# Side-chain changes in a minibinder against a thioesterase domain-containing protein

The target was a thioesterase domain-containing protein, or possibly one domain of it. Its site combined an exposed β-strand edge with neighbouring helices and loops. Structures and effects on binding all came from a predictive model, and none was measured in a laboratory.

Target sequence: MAERESRPLAWLGIETVKAGRGEVALEMEGRPDFADGDRIHRGFLAVLAQSALEGAIAADAVPGQAASGFDLQCNFTGVARAGERLRAVARVVHSGRRTALAECTITGPQGRLIGTATATFQPAEADG

Starting binder, 86 residues: MKYYFSKEFTVPYSKEEIERLGLKKLYEDAKNKAMEKFLLPELKKIEKEKGVDSMNLNLSIRPIKKDEDEIIYLAKLEVEVEENEN

Backbone model:
């Protein structure tokens, strides 16, 4: 069996609304089944942000070939609610020798800030 | 209050898969599986059981051992929370 399923994240319904040169915009419906009561679990927002950040890095003109580590930092300041359409916009901030830094803003309707995230690509043997 | 979680998990692969997909793609697939199977469920559990919102979260996934037919990864999560009432 040579085929690998990519289904782990497909069920979230994340849609690409813009992609190019180190920038990606993704959207996702805040489905009620992602929520506890009215509030969307922030883990789903982390997955949305990760997808946007990975997309931005992948859309960069010269992606790092040796990178095998990925670190994600999220800070949540607002609430995503069931029924809202959520947007994550990520862009590459810095592209170095073997590392890249990308940042992402997560918003709800009317551009309401929900949170921010950053990600770094690291070499396989980088120690912090 | 902070919560910590870590999980080692194994991804099997064949030499043909490595040649076809490359180690970077296999790592990306393993990362996505870890998010779905371990990290997202743990974050949901913490928020629901404790009645809290995640405020800051740090997450990493990296390989820690590579054998002939498998790679072992370590997924780590640190999440700082507060009550979900404003």
């Amino acid at each position: 069996m040579a085929e690998r399923e990519s289904r782990p994240l497909a069920w979230l319904g994340i849609e690409t609304v813009k992609a190019g040169r180190g920038e990606v915009a993704l959207e996702m419906e805040g489905r009620p089944d992602f929520a506890d009561g009215d509030r969307i679990h922030r883990g789903f927002l982390a997955v949305l942000a990760q997808s946007a950040l990975e997309g931005a890095i992948a859309a960069d003109a010269v992606p790092g070939q040796a990178a095998s580590g990925f670190d994600l930092q999220c800070n949540f300041t607002g609430v995503a609610r069931a029924g809202e359409r959520l947007r994550a916009v990520a862009r590459v901030v810095h592209s170095g020798r073997r590392t890249a830094l990308a940042e992402c803003t997560i918003t709800g309707p009317q551009g309401r800030l929900i949170g921010t995230a950053t990600a770094t690509f690291q070499p396989a043997e980088a120690d912090g | 209050m902070k919560y910590y979680f870590s999980k080692e998990f194994t991804v099997p692969y064949s030499k043909e898969e490595i040649e076809r997909l490359g180690l970077k793609k296999l790592y990306e697939d393993a990362k996505n599986k870890a998010m779905e199977k371990f990290l997202l469920p743990e974050l949901k559990k913490i928020e629901k059981e404790k009645g809290v919102d995640s405020m800051n979260l740090n997450l990493s996934i990296r390989p820690i051992k590579k054998d002939e037919d498998e790679i072992i990864y370590l997924a780590k999560l640190e999440v700082e929370v507060e009550e979900n009432e404003n």

The binder's second strand paired with the target's backbone at Leu72, Cys74 and Phe76. Its second helix lay across target residues including Trp11, His41, Phe44, Glu54 and Phe70. Each trial mutated the best design so far, called the parent. All mutations were in the binder, and residues belong to the binder unless assigned to the target.

## The face of helix 2 and the paired strand

Trial 1 combined Glu17→Asp, Leu40→Phe and Leu43→Lys. Glu17 had no steady target contact, Leu40 rested on target Trp11, Gly43 and Phe44, and Leu43 on target Gly43. Predicted binding decreased sharply, and the parent was kept. Phe40 additionally reached target Leu12 and Val47, while Lys43 lay against target Arg42. Crowding by the ring or repulsion between the positive charges may have been responsible.

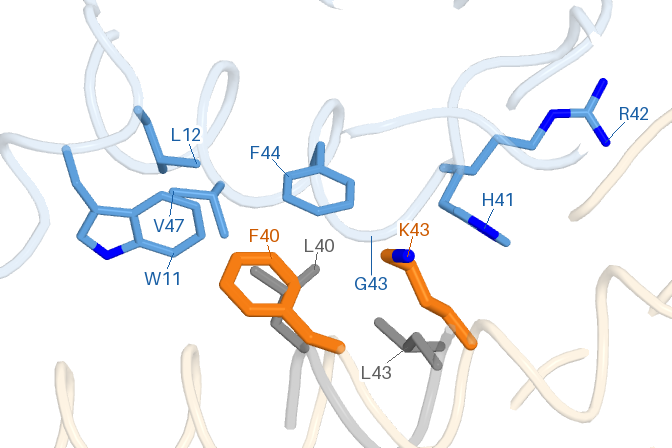
Leu40→Phe and Leu43→Lys near target Trp11, Arg42, Gly43 and Phe44, with old side chains in gray, new ones in orange and target residues in blue. Here and below, any dashes link polar atoms that lie close in one sampled model; the text goes by what most predictions agree on, which may be fewer bonds.

Trial 2 introduced Leu21→Tyr, Tyr27→Phe and Lys31→Arg. Leu21 made no steady contact. Tyr27 lay along target Ser68 to Phe70, hydrogen bonding to the latter's backbone, and Lys31 touched target Phe70 and formed a salt bridge with target Glu54. The variant was a better predicted binder and became the parent. Tyr21 stayed off the target, Phe27 gave up the hydrogen bond but also reached target Glu54, Ala67 and Phe121, and Arg31 retained the lysine's contacts. Arginine's broad charged group may suit target Glu54, but no single mutation could be credited.

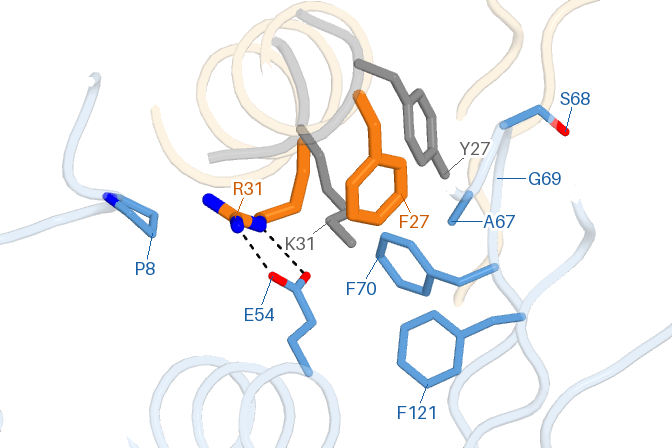
Tyr27→Phe and Lys31→Arg with target Glu54, Ala67, Phe70 and Phe121.

Trial 3 made Leu23→Ile, Glu36→Ile and Ser60→Pro. Leu23 had grazed target Ala66 and Ala124, Glu36 had touched target Leu9, and Ser60 target Asp71. Computed affinity fell far below the parent's, and the variant was dropped. The binder shifted on the target, Ile36 met target Pro8, and Ile23 and Pro60 made no steady contact. Proline lacks a backbone NH and fits β-strands poorly, making it a plausible, though unisolated, cause.

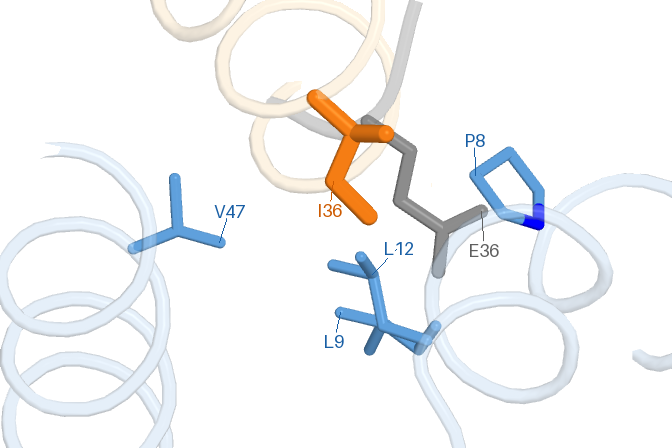
Glu36→Ile near target Pro8 and Leu9, with the old binder laid onto the new pose.

Trial 4 tested Phe27→Leu, Met55→Leu and Leu57→Phe. Phe27 had covered target Ala67 to Phe70, Met55 had touched target Arg42, and Leu57 target Cys74 and Phe76. The set was predicted to be neutral and was not adopted. Leu27 only brushed the surface, Leu55 kept the methionine's contacts, and Phe57 extended to target Arg42 and Ala46. Strand pairing persisted at 55 and 57, which may explain the tolerance.

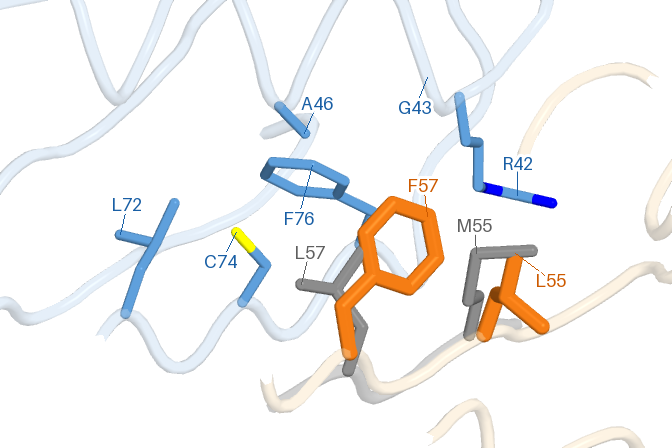
Met55→Leu and Leu57→Phe with target Arg42, Ala46, Cys74 and Phe76.

Trial 5 combined Arg31→Met, Glu36→Arg and Leu57→Met, replacing the residues that bridged to target Glu54, touched target Leu9 and lay on target Cys74, respectively. The model judged the set detrimental, and it was discarded. Met31 still packed in place but could form no salt bridge, Arg36 lay on target Trp11, and Met57 added target Ala46. Either charge change could have accounted for the loss.

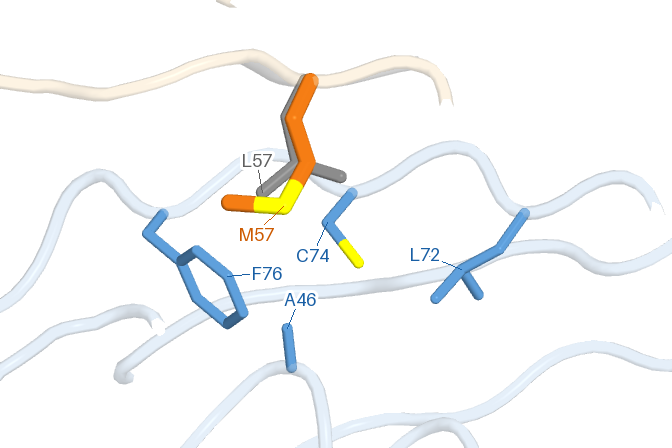
Leu57→Met with target Ala46, Leu72, Cys74 and Phe76.

## The surface around target Phe70 and Asp71

Trial 6 introduced Lys44→Met, Asp53→Glu and Leu59→Phe. Lys44 had lain on target His41 and Phe44, Asp53 had hydrogen bonded through its backbone to target Arg42, and Leu59 had contacted target Phe70 and Leu72. The modelled interface became neither stronger nor weaker, so the parent remained. Met44 touched only target His41, Glu53 scarcely reached target Arg42, and Phe59 packed only on target Phe70 while keeping its strand pairing. The lost contacts apparently mattered little or were offset.

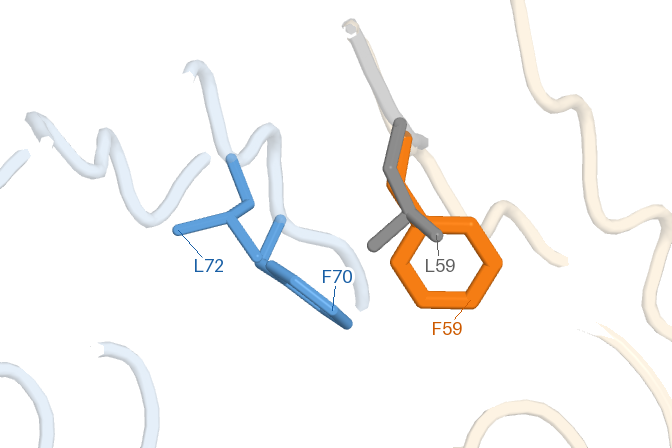
Leu59→Phe beside target Phe70 and Leu72.

Trial 7 made Arg62→Glu alone, at a residue that formed a salt bridge with target Asp71. Predicted binding decreased, and arginine was retained. Glu62 had no steady target contact. The reversal removed an attraction and put an acid near another acid, which probably explained the result.

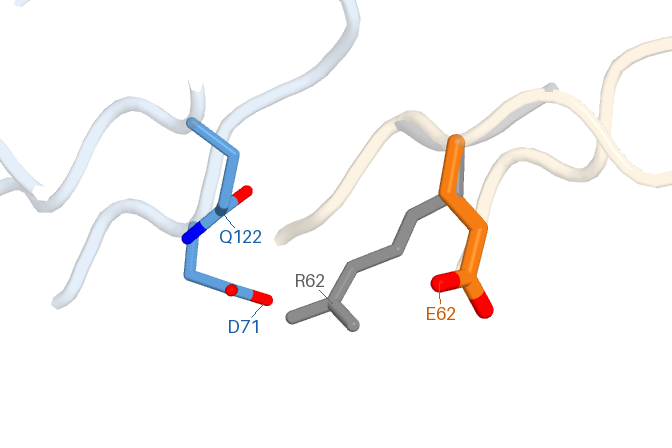
Arg62→Glu with target Asp71 and Gln122.

Trial 8 tested Asp29→His, Leu59→Ser and Ile61→Asn. Asp29 had no steady contact, whereas Leu59 and Ile61 both rested on target Phe70, and Leu59 also on target Leu72. No appreciable change in binding was predicted, and the parent stood. His29 reached target Pro8. Ser59 and Asn61 lost the side-chain packing but kept the backbone hydrogen bonds, suggesting that pairing mattered more here, unless new contacts elsewhere compensated.

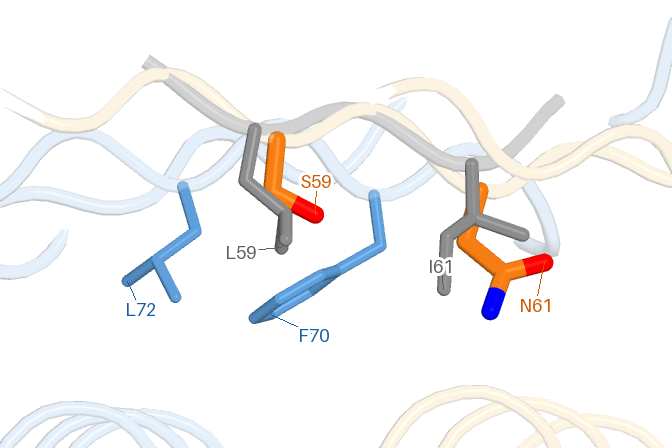
Leu59→Ser and Ile61→Asn opposite target Phe70 and Leu72.

Trial 9 isolated Phe27→Leu, removing the ring that touched target Glu54, Ala67 to Phe70, and Phe121. Computed affinity was on par with the parent's, and phenylalanine stayed. Leu27 made only glancing contacts, while Leu23 and Lys24 settled against target Ala66. The ring's broad footprint thus seemed dispensable.

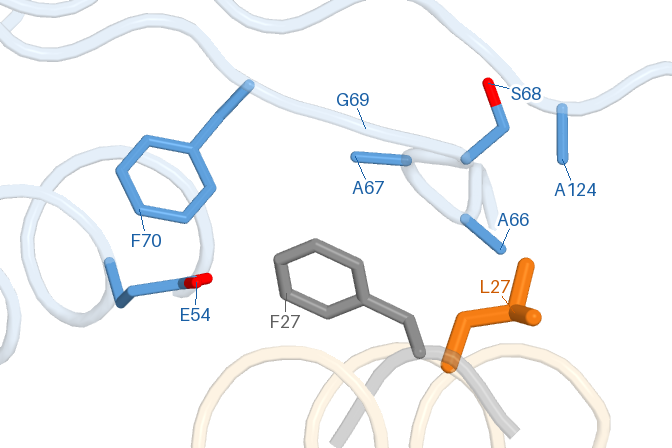
Phe27→Leu near target Glu54, Ala66, Ala67, Ser68 and Phe70.

Trial 10 combined Lys7→Arg, Arg31→Lys and Ile61→Val. Lys7 lacked steady contact, Arg31 bridged to target Glu54, and Ile61 paired with and packed on target Phe70. The set was a predicted downgrade and was rejected. Arg7 stayed off the target, and Lys31 and Val61 kept their predecessors' contacts, so contacts at the mutated positions offered no explanation. Together with trials 2 and 5, the result suggested a preference for arginine at 31, without isolating it.

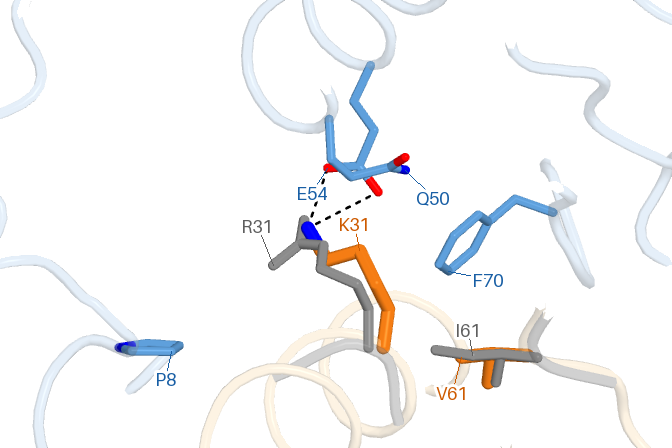
Arg31→Lys and Ile61→Val with target Gln50, Glu54 and Phe70.

## The two ends of helix 2

Trial 11 made Leu23→Gln, where leucine had only skimmed target Ala66 and Ala124. The model rated it inconsequential, and it was not carried forward. Gln23 rested on target Ala124. This peripheral position was probably exposed enough to accept either a polar or a nonpolar side chain.

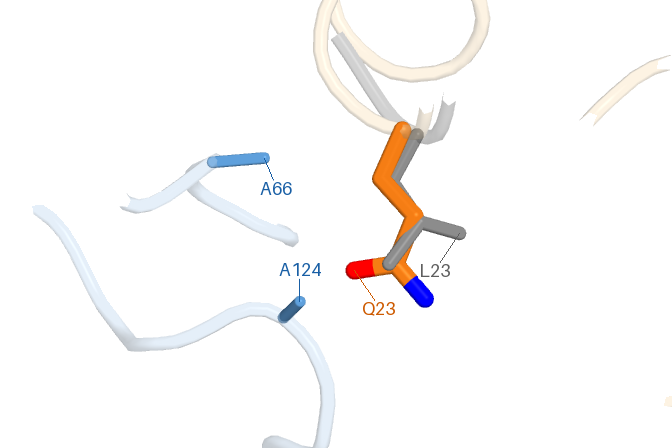
Leu23→Gln beside target Ala66 and Ala124.

Trial 12 tested Glu47→Asn. Glu47 had packed on target His41 and Arg42, engaging the arginine through a salt bridge and a hydrogen bond to its backbone. The modelled interface became weaker, and the parent was kept. Asn47 preserved the backbone bond and hydrogen bonded to target His41, but the salt bridge was gone. Lost charge, shorter reach or both could have been the cause.

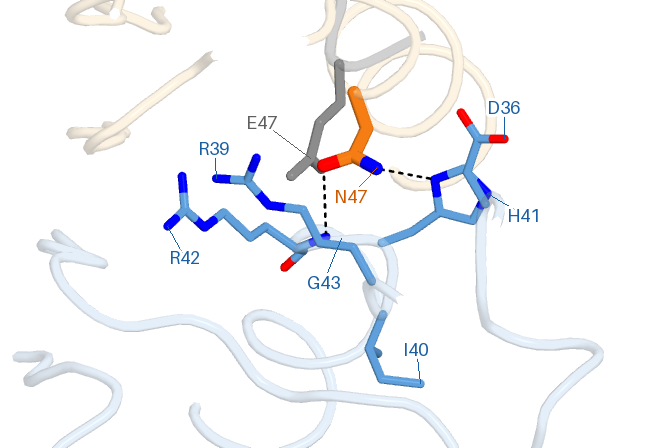
Glu47→Asn with target Arg39, His41 and Arg42.

Trial 13 replaced the same glutamate, the partner of target His41 and Arg42, through Glu47→Gln. Predicted binding decreased, so glutamate again stayed. Gln47 touched target His41 and hydrogen bonded to the backbone of target Ile40 and Arg42, without a salt bridge. Because glutamine nearly matches glutamate in size, the result pointed to a role for the negative charge.

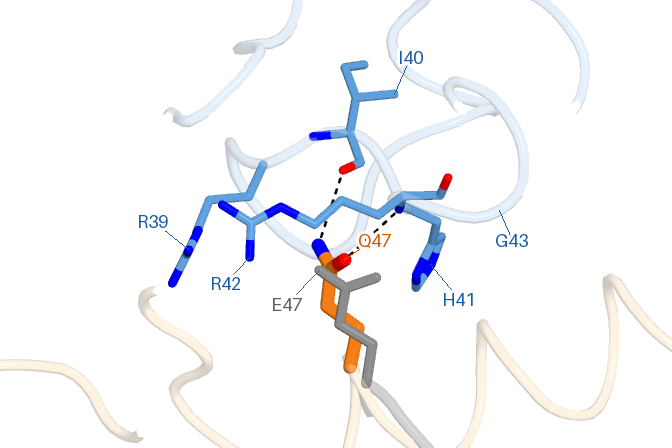
Glu47→Gln with target Ile40, His41 and Arg42.

## The strand's polar face and the patch from target Trp11 to Phe44

Trial 14 made Asn58→His, at a residue in marginal contact with target Leu72 and Gln73. The variant was a worse predicted binder and was set aside. His58 hydrogen bonded to target Asp71 and lay on target Gln73, yet Phe27 and Met35 lost contacts elsewhere. The larger ring may have disturbed the seating of the helix, although the Phe27 losses also occurred in neutral trials.

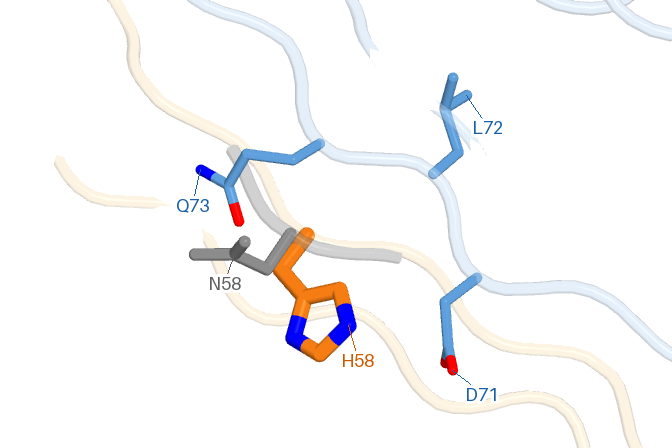
Asn58→His with target Asp71, Leu72 and Gln73.

Trial 15 isolated Glu36→Arg, where glutamate had rested on target Leu9. Computed affinity declined, and the parent was unchanged. Arg36 lay on target Trp11 instead, and Lys25 came close to the like-charged target Arg7. Arginine cannot accept the hydrogen bond that Glu36 had taken from target Trp11 in the starting design, which may indicate why it suited this spot less well. This mutation could also have contributed to the result of trial 5.

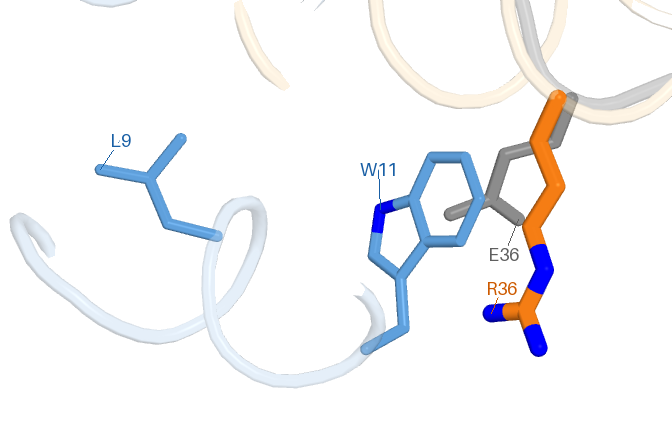
Glu36→Arg beside target Leu9 and Trp11.

Trial 16 tested Lys44→Ile, where lysine had lain across target His41 and Phe44. It was a predicted upgrade and became the parent. Ile44 kept both partners, while Leu40 gained contact with target Trp11, Asn32 hydrogen bonded to target Gln50, and Glu36 to the backbone of target Leu9. A compact, uncharged side chain probably suited the aromatic rings better than lysine. Nonpolar character alone may not have sufficed, since Met44 had missed target Phe44 in the neutral combination of trial 6.

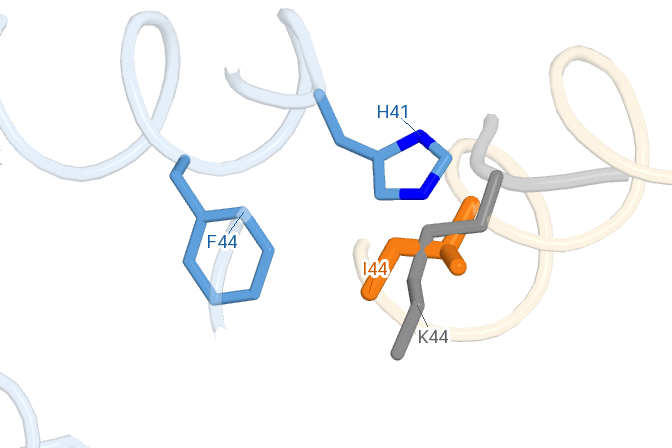
Lys44→Ile against target His41 and Phe44.

Trial 17 made Glu47→Asp. In the new parent, Glu47 hydrogen bonded to target His41 and to the backbone of target Arg42. The model scored the mutation as detrimental, and it was dropped. Asp47 formed salt bridges with target Arg39 and Arg42, but Asp53 lost its bridge to target Arg39 and Ser54 lost its hold on target Arg42. The shorter acid may have drawn these arginines away from other partners. With trials 12 and 13, this implied that both length and charge mattered.

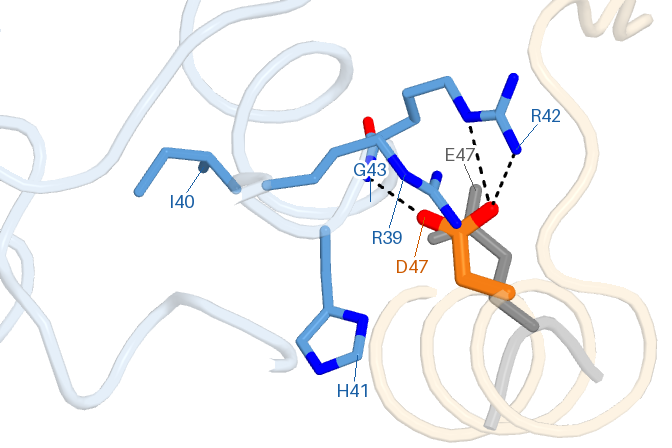
Glu47→Asp with target Arg39, His41 and Arg42.

Trial 18 combined Asn58→Thr, Ser60→Thr and Val81→Ile. Asn58 had just brushed target Leu72 and Gln73, Ser60 had touched target Asp71, and Val81 had no steady contact. The modelled interface became weaker, and the parent was retained. Thr58 and Thr60 hydrogen bonded to target Gln73 and Asp71, respectively, and Ile81 stayed off the target. Asn32 and Met35, however, lost contact with target Gln50, so gains on the strand may have come at the helix's expense.

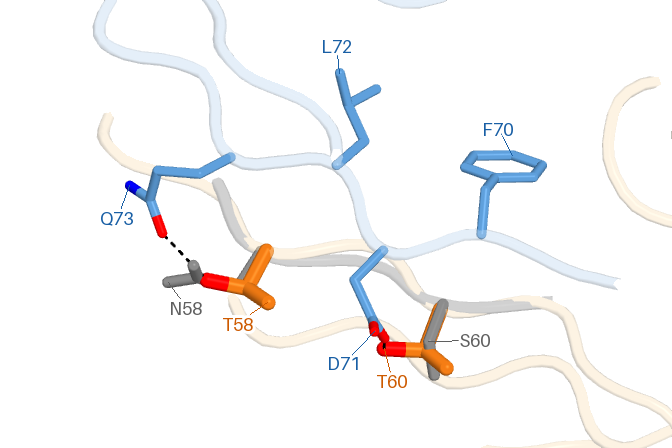
Asn58→Thr and Ser60→Thr opposite target Asp71 and Gln73.

## The resulting design

The best design came from trial 16 and carried Leu21→Tyr, Tyr27→Phe, Lys31→Arg and Lys44→Ile. It was predicted to bind far better than the starting design, with a confidently modelled interface.

Final sequence: MKYYFSKEFTVPYSKEEIERYGLKKLFEDARNKAMEKFLLPELIKIEKEKGVDSMNLNLSIRPIKKDEDEIIYLAKLEVEVEENEN

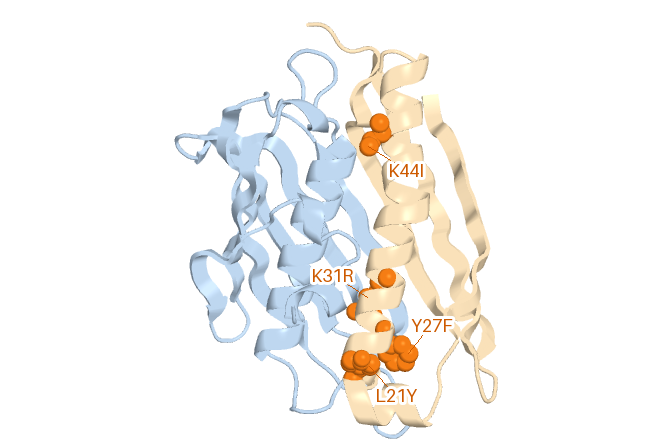
The final complex, with the target in pale blue, the binder in pale orange and side chains that differ from the start as orange spheres.

## What the target wants from a binder

The predictions favored a strand that paired through positions 55, 57, 59 and 61 with target Phe76, Cys74, Leu72 and Phe70. Side chains at these positions could vary while the pairing held, at least in the combinations tried. Beside the strand, they favored a helix presenting nonpolar Met35, Leu40, Leu43 and Ile44 to the target surface formed by Trp11, His41, Gly43, Phe44 and Val47. Single mutation supported this directly only for Ile44.

Around that core, the model preferred specific charges: glutamate at 47 by target His41 and Arg42, glutamate over arginine at 36 by target Leu9 and Trp11, and arginine over glutamate at 62 opposite target Asp71. Arginine at 31 against target Glu54 was also favored, though only in combinations. Positions 23 and 27 were more permissive.

The predictions argued against reversing the charges at 36 and 62, neutralizing or shortening Glu47, and replacing Asn58 with histidine. Proline at 60, and phenylalanine at 40 with lysine at 43, appeared in the sets with the largest predicted losses and were suspect, though never tested alone. Added hydrogen bonds or salt bridges did not reliably improve predicted binding, particularly when contacts were lost elsewhere.